# Designing a minibinder for RsfS

The target is the ribosomal silencing factor RsfS from Actinomycetes.

Target sequence: MTASERAIELARAGAAAAAEVKATTIEAIDVSDRLIISDVFLIVTGSSEPQINAIVRTVENALVDMGAKRLRREGLGYDAGWVLLDYGELVVHVQGEEEYEEYALPKLWAGAPKIDLGLTNEELGLGEETDTATPRASLSEPDTV

Starting binder: MSELKELQLEVMRENPGISSLGLILFAAGDLEEIEDLPPEMREIFEEVRRAAREVLERRRRAQ

The two are predicted to dock like this:
């Protein structure tokens, strides 16, 4: 089972919006193999409560522009350092850095494939410590018509 | 569809107000790490686990 093309499109739009406000980290995972309510998690961290709020607003605006309807918004704790935005086939998680490490959402879902967001390592928050994996060569754009 | 996803559907049908976060935690798999979760998350997870257990008990009685 793999995530729908629509869920990936929404995730990329949300990720671009988060990068515009310089979110600390941005990643997305394909959860469609085990979760019935959604195909993709977009996981974004912010460095402060005001930045978390800015990320939420800009992601919401980008997804409204894509025609997505938010089904539900959930938060944890009194100072909601984890905001969940449920769009059905996409769920956006916006967390503080401490909540990201404490709740360990990526560790709970560590077996899930990563989704290519079309962002640079700097935009994703990966910096220099990233990817010693075999680089995929830039594909020529094959014409399959 | 997997047995896990089918269970989630039945839980949702029987519990229309079930939390999205609860289903997310439930579907994550090996849950010994649940004991490390903050109390609010654990409560949310346990609500879904209880609902899933009820579904499984009903399936066993129907056999």
């Amino acid at each position: 089972m793999t995530a729908s093309e629509r869920a990936i499109e929404l995730a990329r739009a949300g990720a671009a919006a988060a990068a515009e406000v310089k979110a600390t980290t941005i990643e997305a995972i394909d959860v469609s193999d085990r979760l019935i309510i959604s195909d993709v998690f977009l996981i974004v961290t912010g460095s402060s409560e005001p930045q978390i709020n800015a990320i939420v607003r800009t992601v919401e605006n980008a997804l409204v522009d894509m025609g997505a309807k938010r089904l539900r918004r959930e938060g944890l704790g009194y100072d909601a350092g984890w905001v969940l935005l449920d769009y059905g086939e996409l769920v956006v998680h916006v967390q503080g850095e401490e909540e990201y490490e404490e709740y360990a959402l990526p560790k709970l879902w560590a077996g899930a494939p990563k989704i290519d967001l079309g962002l640079t390592n700097e935009e994703l928050g990966l910096g220099e410590e990233t990817d010693t994996a075999t680089p995929r060569a830039s594909l020529s754009e094959p014409d399959t018509v | 569809m997997s047995e896990l996803k089918e269970l989630q559907l039945e839980v949702m049908r029987e519990n229309p107000g079930i939390s999205s976060l609860g289903l997310i935690l439930f579907a994550a798999g090996d849950l010994e790490e649940i004991e490390d979760l903050p109390p609010e998350m654990r409560e949310i997870f346990e609500e879904v686990r209880r609902a899933a257990r009820e579904v499984l008990e009903r399936r066993r009685r129907a056999q």

All structures and outcomes here are computed by a structure prediction model, and real binding may differ.

## The central and flanking contacts

Is changing the binder's lysine 5 to serine, serine 20 to aspartate and alanine 27 to methionine likely to make it stickier? No, likely far less sticky, and the model cannot place it reliably. Ser20 hydrogen-bonds to the target's Glu74 and Asp86, which might repel an aspartate, but any of the changes could be responsible.

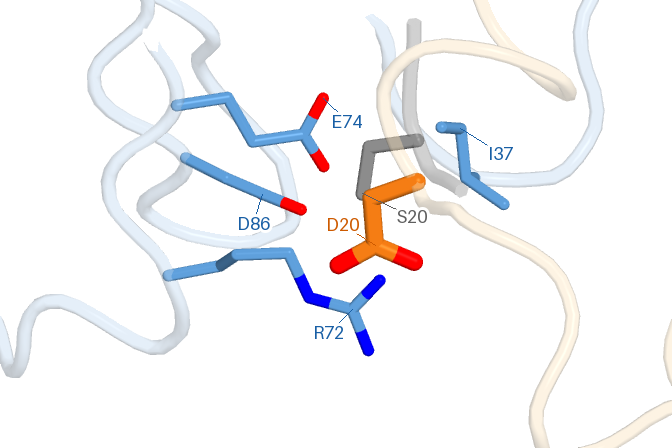
Serine 20 to aspartate, overlaid on the earlier pose near Glu74 and Asp86, with the old side chain gray, the new one orange and target residues blue. The close-ups each come from a single predicted structure, whose polar contacts are dashed; the text follows the consensus of the predictions, so the two can differ.

Which way does affinity move with serine 20 to aspartate, alanine 27 to glutamine and isoleucine 44 to phenylalanine? Sharply downward, the model predicts, again without a reliable pose. Both candidates so far add acid at position 20 and enlarge Ala27, which lies against the target's Leu35 and Trp109, so these effects cannot be separated.

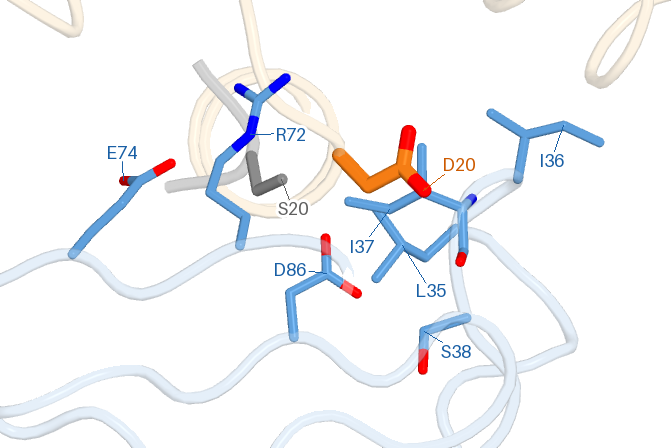
Serine 20 to aspartate, overlaid on the earlier pose near the target's Arg72, Glu74 and Asp86.

Does binding rise after methionine 41 to arginine? No, it is predicted to fall, and the pose becomes uncertain. Met41 rests against the target's Leu76, Trp82 and Tyr103, a greasy patch that probably accommodates a charge poorly.

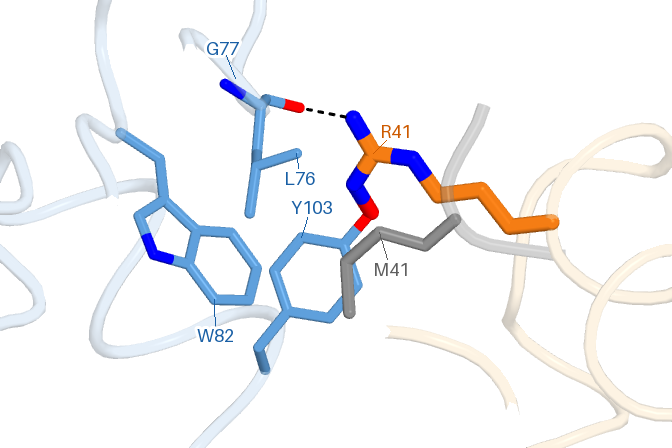
Methionine 41 to arginine beside the target's Leu76, Trp82 and Tyr103.

Are serine 20 to threonine, leucine 23 to isoleucine, glycine 29 to valine and aspartate 30 to asparagine likely to make the binder stickier? Yes, likely stickier, and this candidate replaces the start as the running best. Thr20 keeps serine's hydrogen bonds and adds contact with the target's Leu84, plausibly through its extra methyl group. Ile23 still meets the target's Ile37, Val29 grazes its Arg34 and Leu108, and Asn30 makes no lasting contact. The credit cannot be divided.

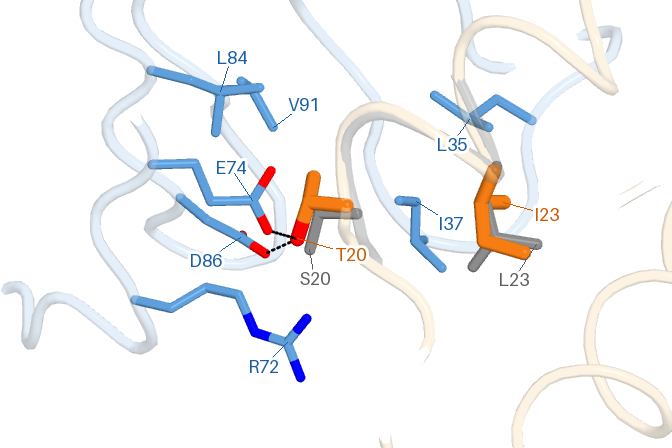
Serine 20 to threonine and leucine 23 to isoleucine near the target's Ile37, Glu74, Leu84 and Asp86.

## Around the target's Tyr103 and Leu108

Where does affinity go with leucine 37 to arginine? Upward in the prediction, so Arg37 joins the running best. Leucine only brushed the target's Tyr103 and Leu108, whereas arginine lies along Tyr103 and hydrogen-bonds to its backbone, a reach that may explain the gain. The binder's Asn30 also engages the target's Lys107 and Leu108.

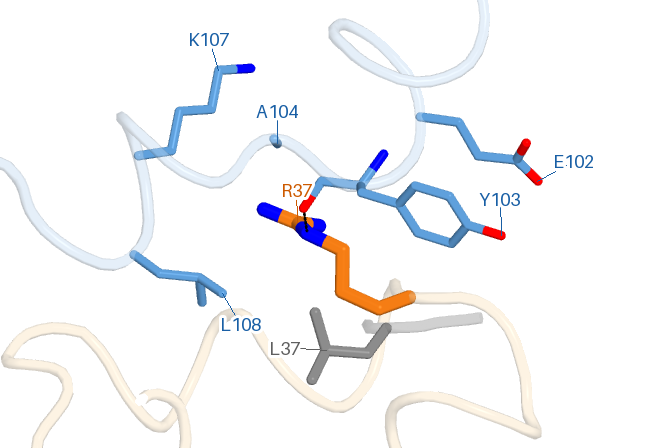
Leucine 37 to arginine near the target's Glu102, Tyr103 and Leu108.

Does binding rise after leucine 31 to proline? Yes, it is predicted to rise, and the change is kept. Leucine had no lasting contact and proline only skims the target's Leu108, but the binder's Asn30 gains a hydrogen bond to the backbone of the target's Ala110. Proline's rigid ring may steady the start of helix 3 and the loop before it.

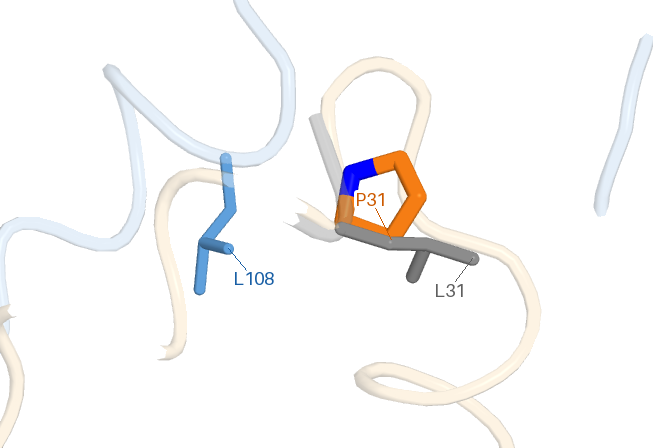
Leucine 31 to proline beside the target's Leu108.

## Helices 1 and 2 and their surroundings

Is alanine 27 to tryptophan likely to make the binder stickier? No, likely far less sticky, with no dependable pose. Ala27 nestles against the target's Leu35 and Trp109 while its backbone hydrogen-bonds to the target's Arg34. There seems to be little spare room, which also fits the earlier methionine and glutamine candidates.

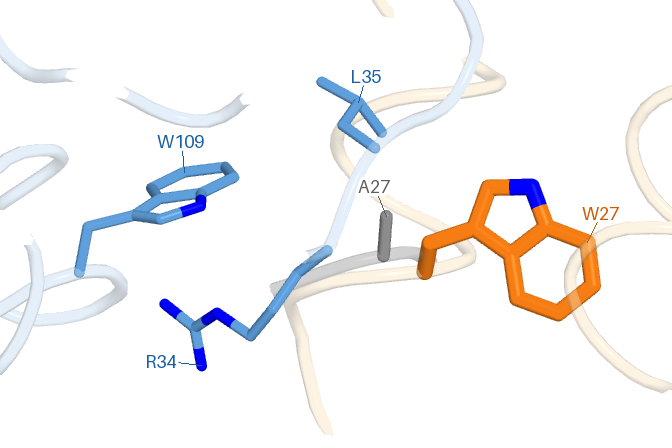
Alanine 27 to tryptophan among the target's Arg34, Leu35 and Trp109.

Which way does affinity move with lysine 5 to arginine, leucine 21 to serine, isoleucine 24 to threonine and glutamate 33 to valine? Steeply downward, by prediction. Ser21 gains a hydrogen bond to the target's Glu74 but gives up leucine's contact with Trp82 and Leu84, and Thr24 loses the target's Trp109. Arg5 and Val33 stay engaged. Lost hydrophobic contact is a plausible cause, though no change is isolated.

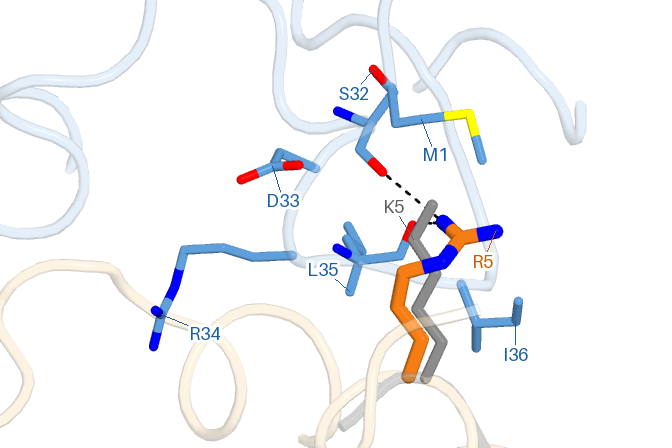
Lysine 5 to arginine beside the target's Ser32, Arg34, Leu35 and Ile36.

Does binding rise after leucine 25 to glutamine? No, it is expected to fall. Leucine only grazed the target's Leu108, and glutamine makes no lasting contact, which seems too little to explain the drop. The binder's Thr20 also loses its backbone bond to the target's Glu74 and its contact with Leu84, so Leu25 may help hold helix 2 in place.

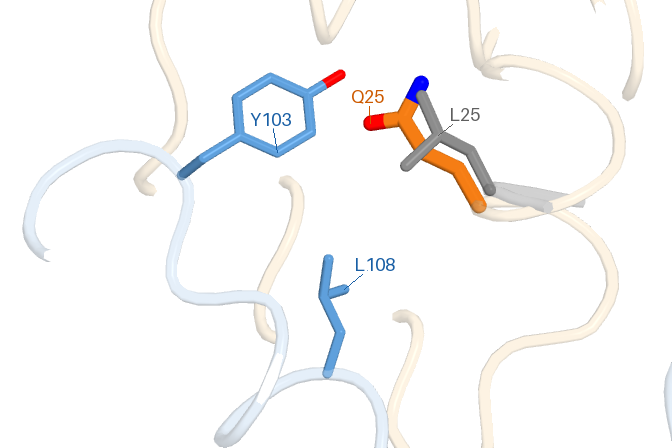
Leucine 25 to glutamine near the target's Tyr103 and Leu108.

Are lysine 5 to tyrosine, alanine 28 to tyrosine and valine 29 to glutamate likely to make the binder stickier? No, likely much less sticky, and its placement is unreliable. In the running best, Lys5 hydrogen-bonds to the backbone of the target's Ser32, while Ala28 and Val29 fit against its Arg34, Leu108 and Trp109. Added bulk or charge could disrupt either site.

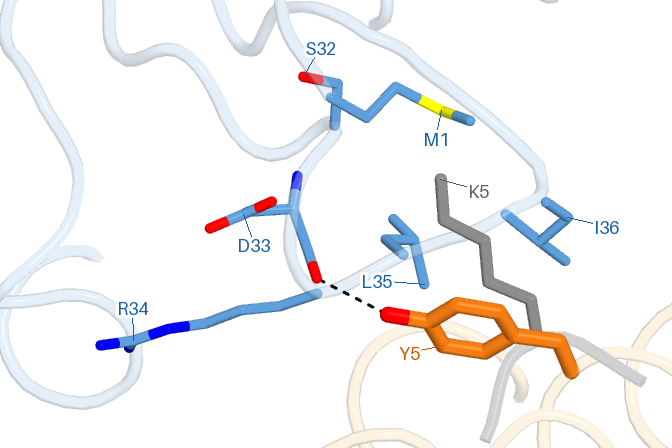
Lysine 5 to tyrosine beside the target's Ser32, Arg34 and Ile36.

## Along the target's Arg34, Leu76 and Tyr103

Where does affinity go with leucine 4 to phenylalanine, glutamate 14 to glutamine and glutamate 40 to arginine? Upward, the model predicts, and all are carried into the running best. Phe4 lies against the target's Arg34 as leucine did, and position 14 remains out of steady contact. Arg40 trades glutamate's hydrogen bonds with the target's Gly77 and Tyr103 for one to the Leu76 backbone. Shedding negative charge may suit this acidic target, but no change is tested alone.

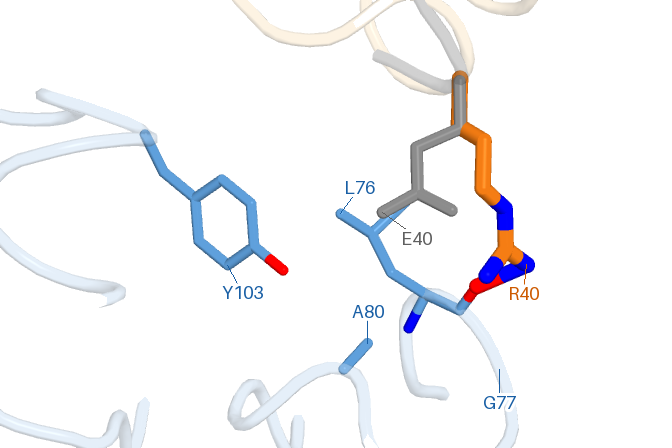
Glutamate 40 to arginine near the target's Leu76, Gly77 and Tyr103.

Does binding rise after glutamine 8 to alanine? No, it is predicted to fall sharply, leaving no trustworthy pose. Gln8 hydrogen-bonds to the backbone of the target's Arg34 and Ile36. Alanine's side chain cannot, so helix 1 probably loses an anchor.

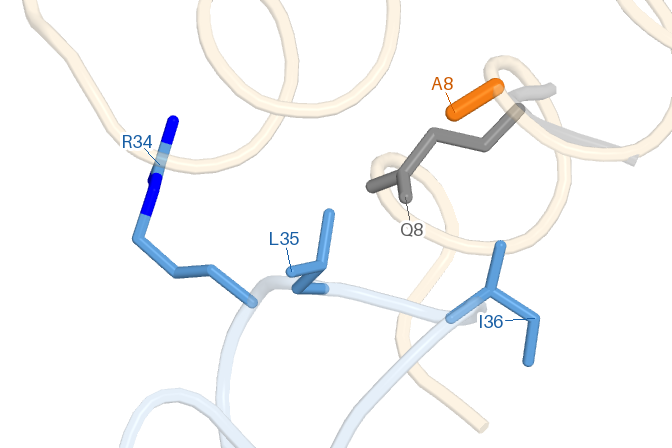
Glutamine 8 to alanine, overlaid on the earlier pose beside the target's Arg34, Leu35 and Ile36.

Are phenylalanine 4 to tyrosine, isoleucine 34 to phenylalanine and arginine 37 to histidine likely to make the binder stickier? No, likely far less sticky. Tyr4 only brushes the target's Arg34, although the binder's Phe34 meets the target's Leu108 more fully. His37 bonds to the backbone of the target's Tyr103 instead of Glu102 and loses Ala104. These mixed shifts do not clearly explain so large a drop.

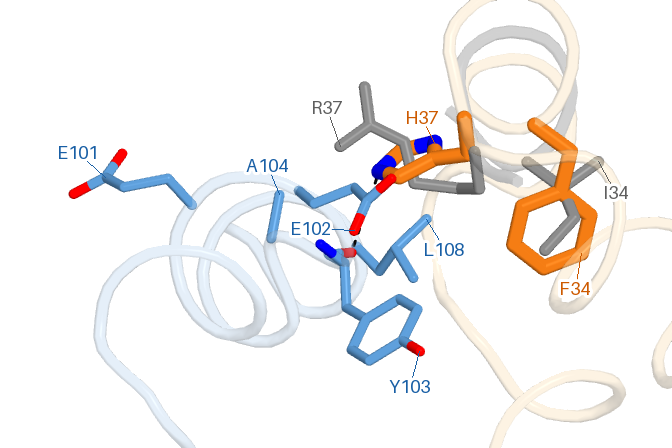
Arginine 37 to histidine and isoleucine 34 to phenylalanine near the target's Glu102, Tyr103 and Leu108.

Which way does affinity move with lysine 5 to isoleucine, glutamine 8 to lysine, isoleucine 18 to asparagine and methionine 41 to phenylalanine? Far downward in the prediction, with no reliable placement. Replacing Lys5 and Gln8 removes the side chains that bond to the target's backbone around Arg34. That might suffice, though a rigid Phe41 could also crowd the target's Trp82 and Tyr103.

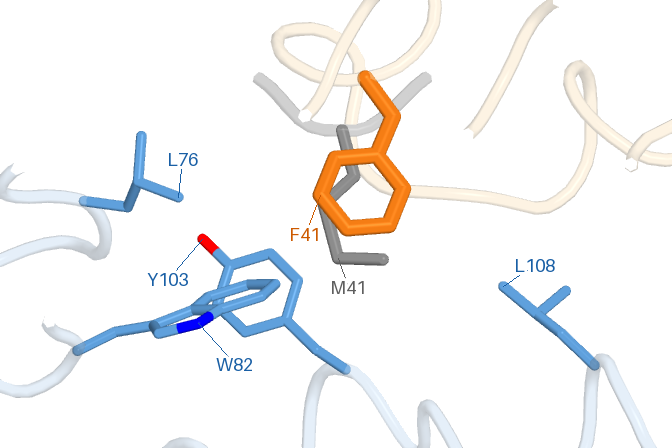
Methionine 41 to phenylalanine near the target's Leu76, Trp82 and Tyr103.

Does binding rise after phenylalanine 4 to tyrosine, threonine 20 to serine, glutamate 33 to lysine and arginine 40 to asparagine? No, a large fall is predicted. Tyr4 still meets the target's Arg34, but Ser20 loses its Ile37 and Leu84, and Asn40 its Leu76. Lys33 makes only faint contact with the target's Lys107 and Leu108, perhaps through repulsion between the lysines. Several losses may add up.

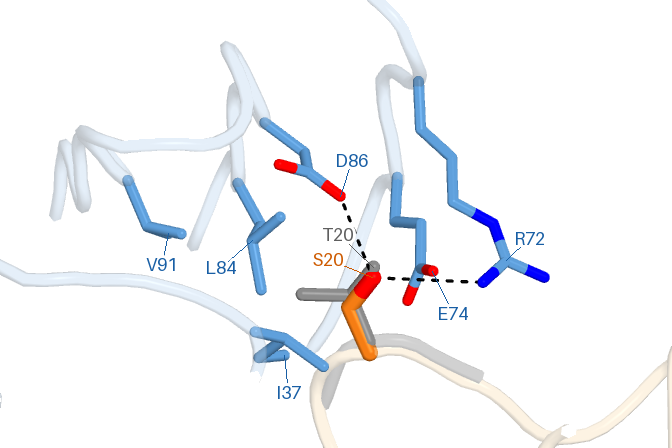
Threonine 20 to serine among the target's Ile37, Arg72, Glu74, Leu84 and Asp86.

Are glutamine 8 to glutamate, leucine 9 to tryptophan, glutamate 33 to aspartate and methionine 41 to leucine likely to make the binder stickier? No, likely much less sticky. Glu8 loses glutamine's bonds to the target's backbone, probably because it cannot donate hydrogen bonds, and the binder's Phe4 and Lys5 let go of the target's Arg34. The shorter Asp33 drops out of contact, while Trp9 and Leu41 keep their predecessors' partners. The lost anchor is a suspect, but is not isolated here.

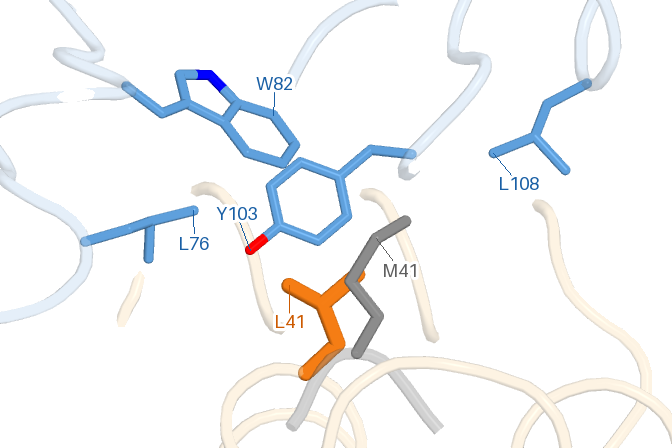
Methionine 41 to leucine near the target's Trp82 and Tyr103.

Where does affinity go with lysine 5 to arginine alone? Downward, the model predicts. Arginine keeps lysine's contacts with the target's Ser32, Arg34 and Ile36, so local contacts do not explain the result. Farther away, the binder's Thr20 loses the target's Ile37 and a bond to Glu74, and Ala28 loses the target's Trp109, suggesting a shifted fit.

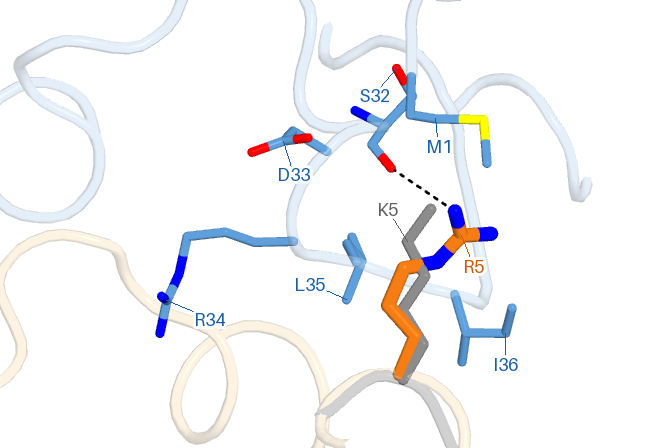
Lysine 5 to arginine beside the target's Ser32, Arg34 and Ile36.

## What this target wants from a binder

The best design overall carries Phe4, Gln14, Thr20, Ile23, Val29, Asn30, Pro31, Arg37 and Arg40. It is predicted to bind far better than the start, with a confidently modelled interface.

Final binder: MSEFKELQLEVMRQNPGISTLGIILFAAVNPEEIEDRPPRMREIFEEVRRAAREVLERRRRAQ

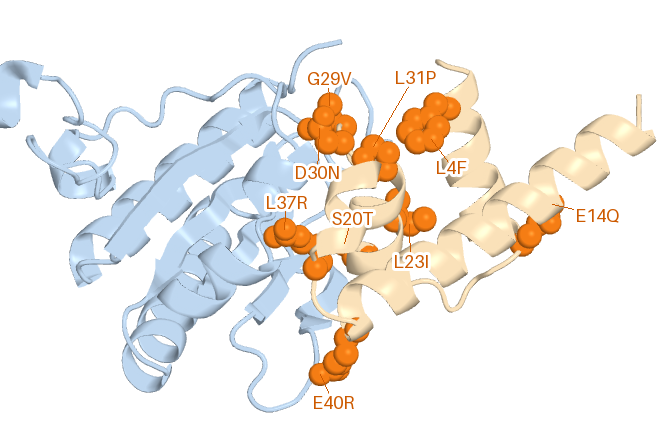
The final complex, with the target pale blue, the binder pale orange and side chains that differ from the start as orange spheres.

The predictions favor side chains that hydrogen-bond to the target's exposed backbone: Gln8 and Lys5 along its Ser32 to Ile36 loop, and Arg37 near its Glu102 and Tyr103. Asn30 and Arg40 do similar work, though neither is tested alone. Beside the target's Glu74 and Asp86, they favor a small, neutral hydroxyl side chain, Thr20 in the best design.

They also favor hydrophobic Leu21, Ile24 and Met41 against the target's Phe41, Leu76, Trp82, Leu84 and Tyr103, and small Ala27 and Ala28 beside its Trp109. Leu25 and Pro31 appear to help mainly by shaping the binder.

Single changes argue against bulk at binder position 27, a short side chain at 8, glutamine at 25, and arginine at 5 or 41. Aspartate at 20 and polar residues at 21 and 24 also look unfavorable, but that evidence comes only from combined changes.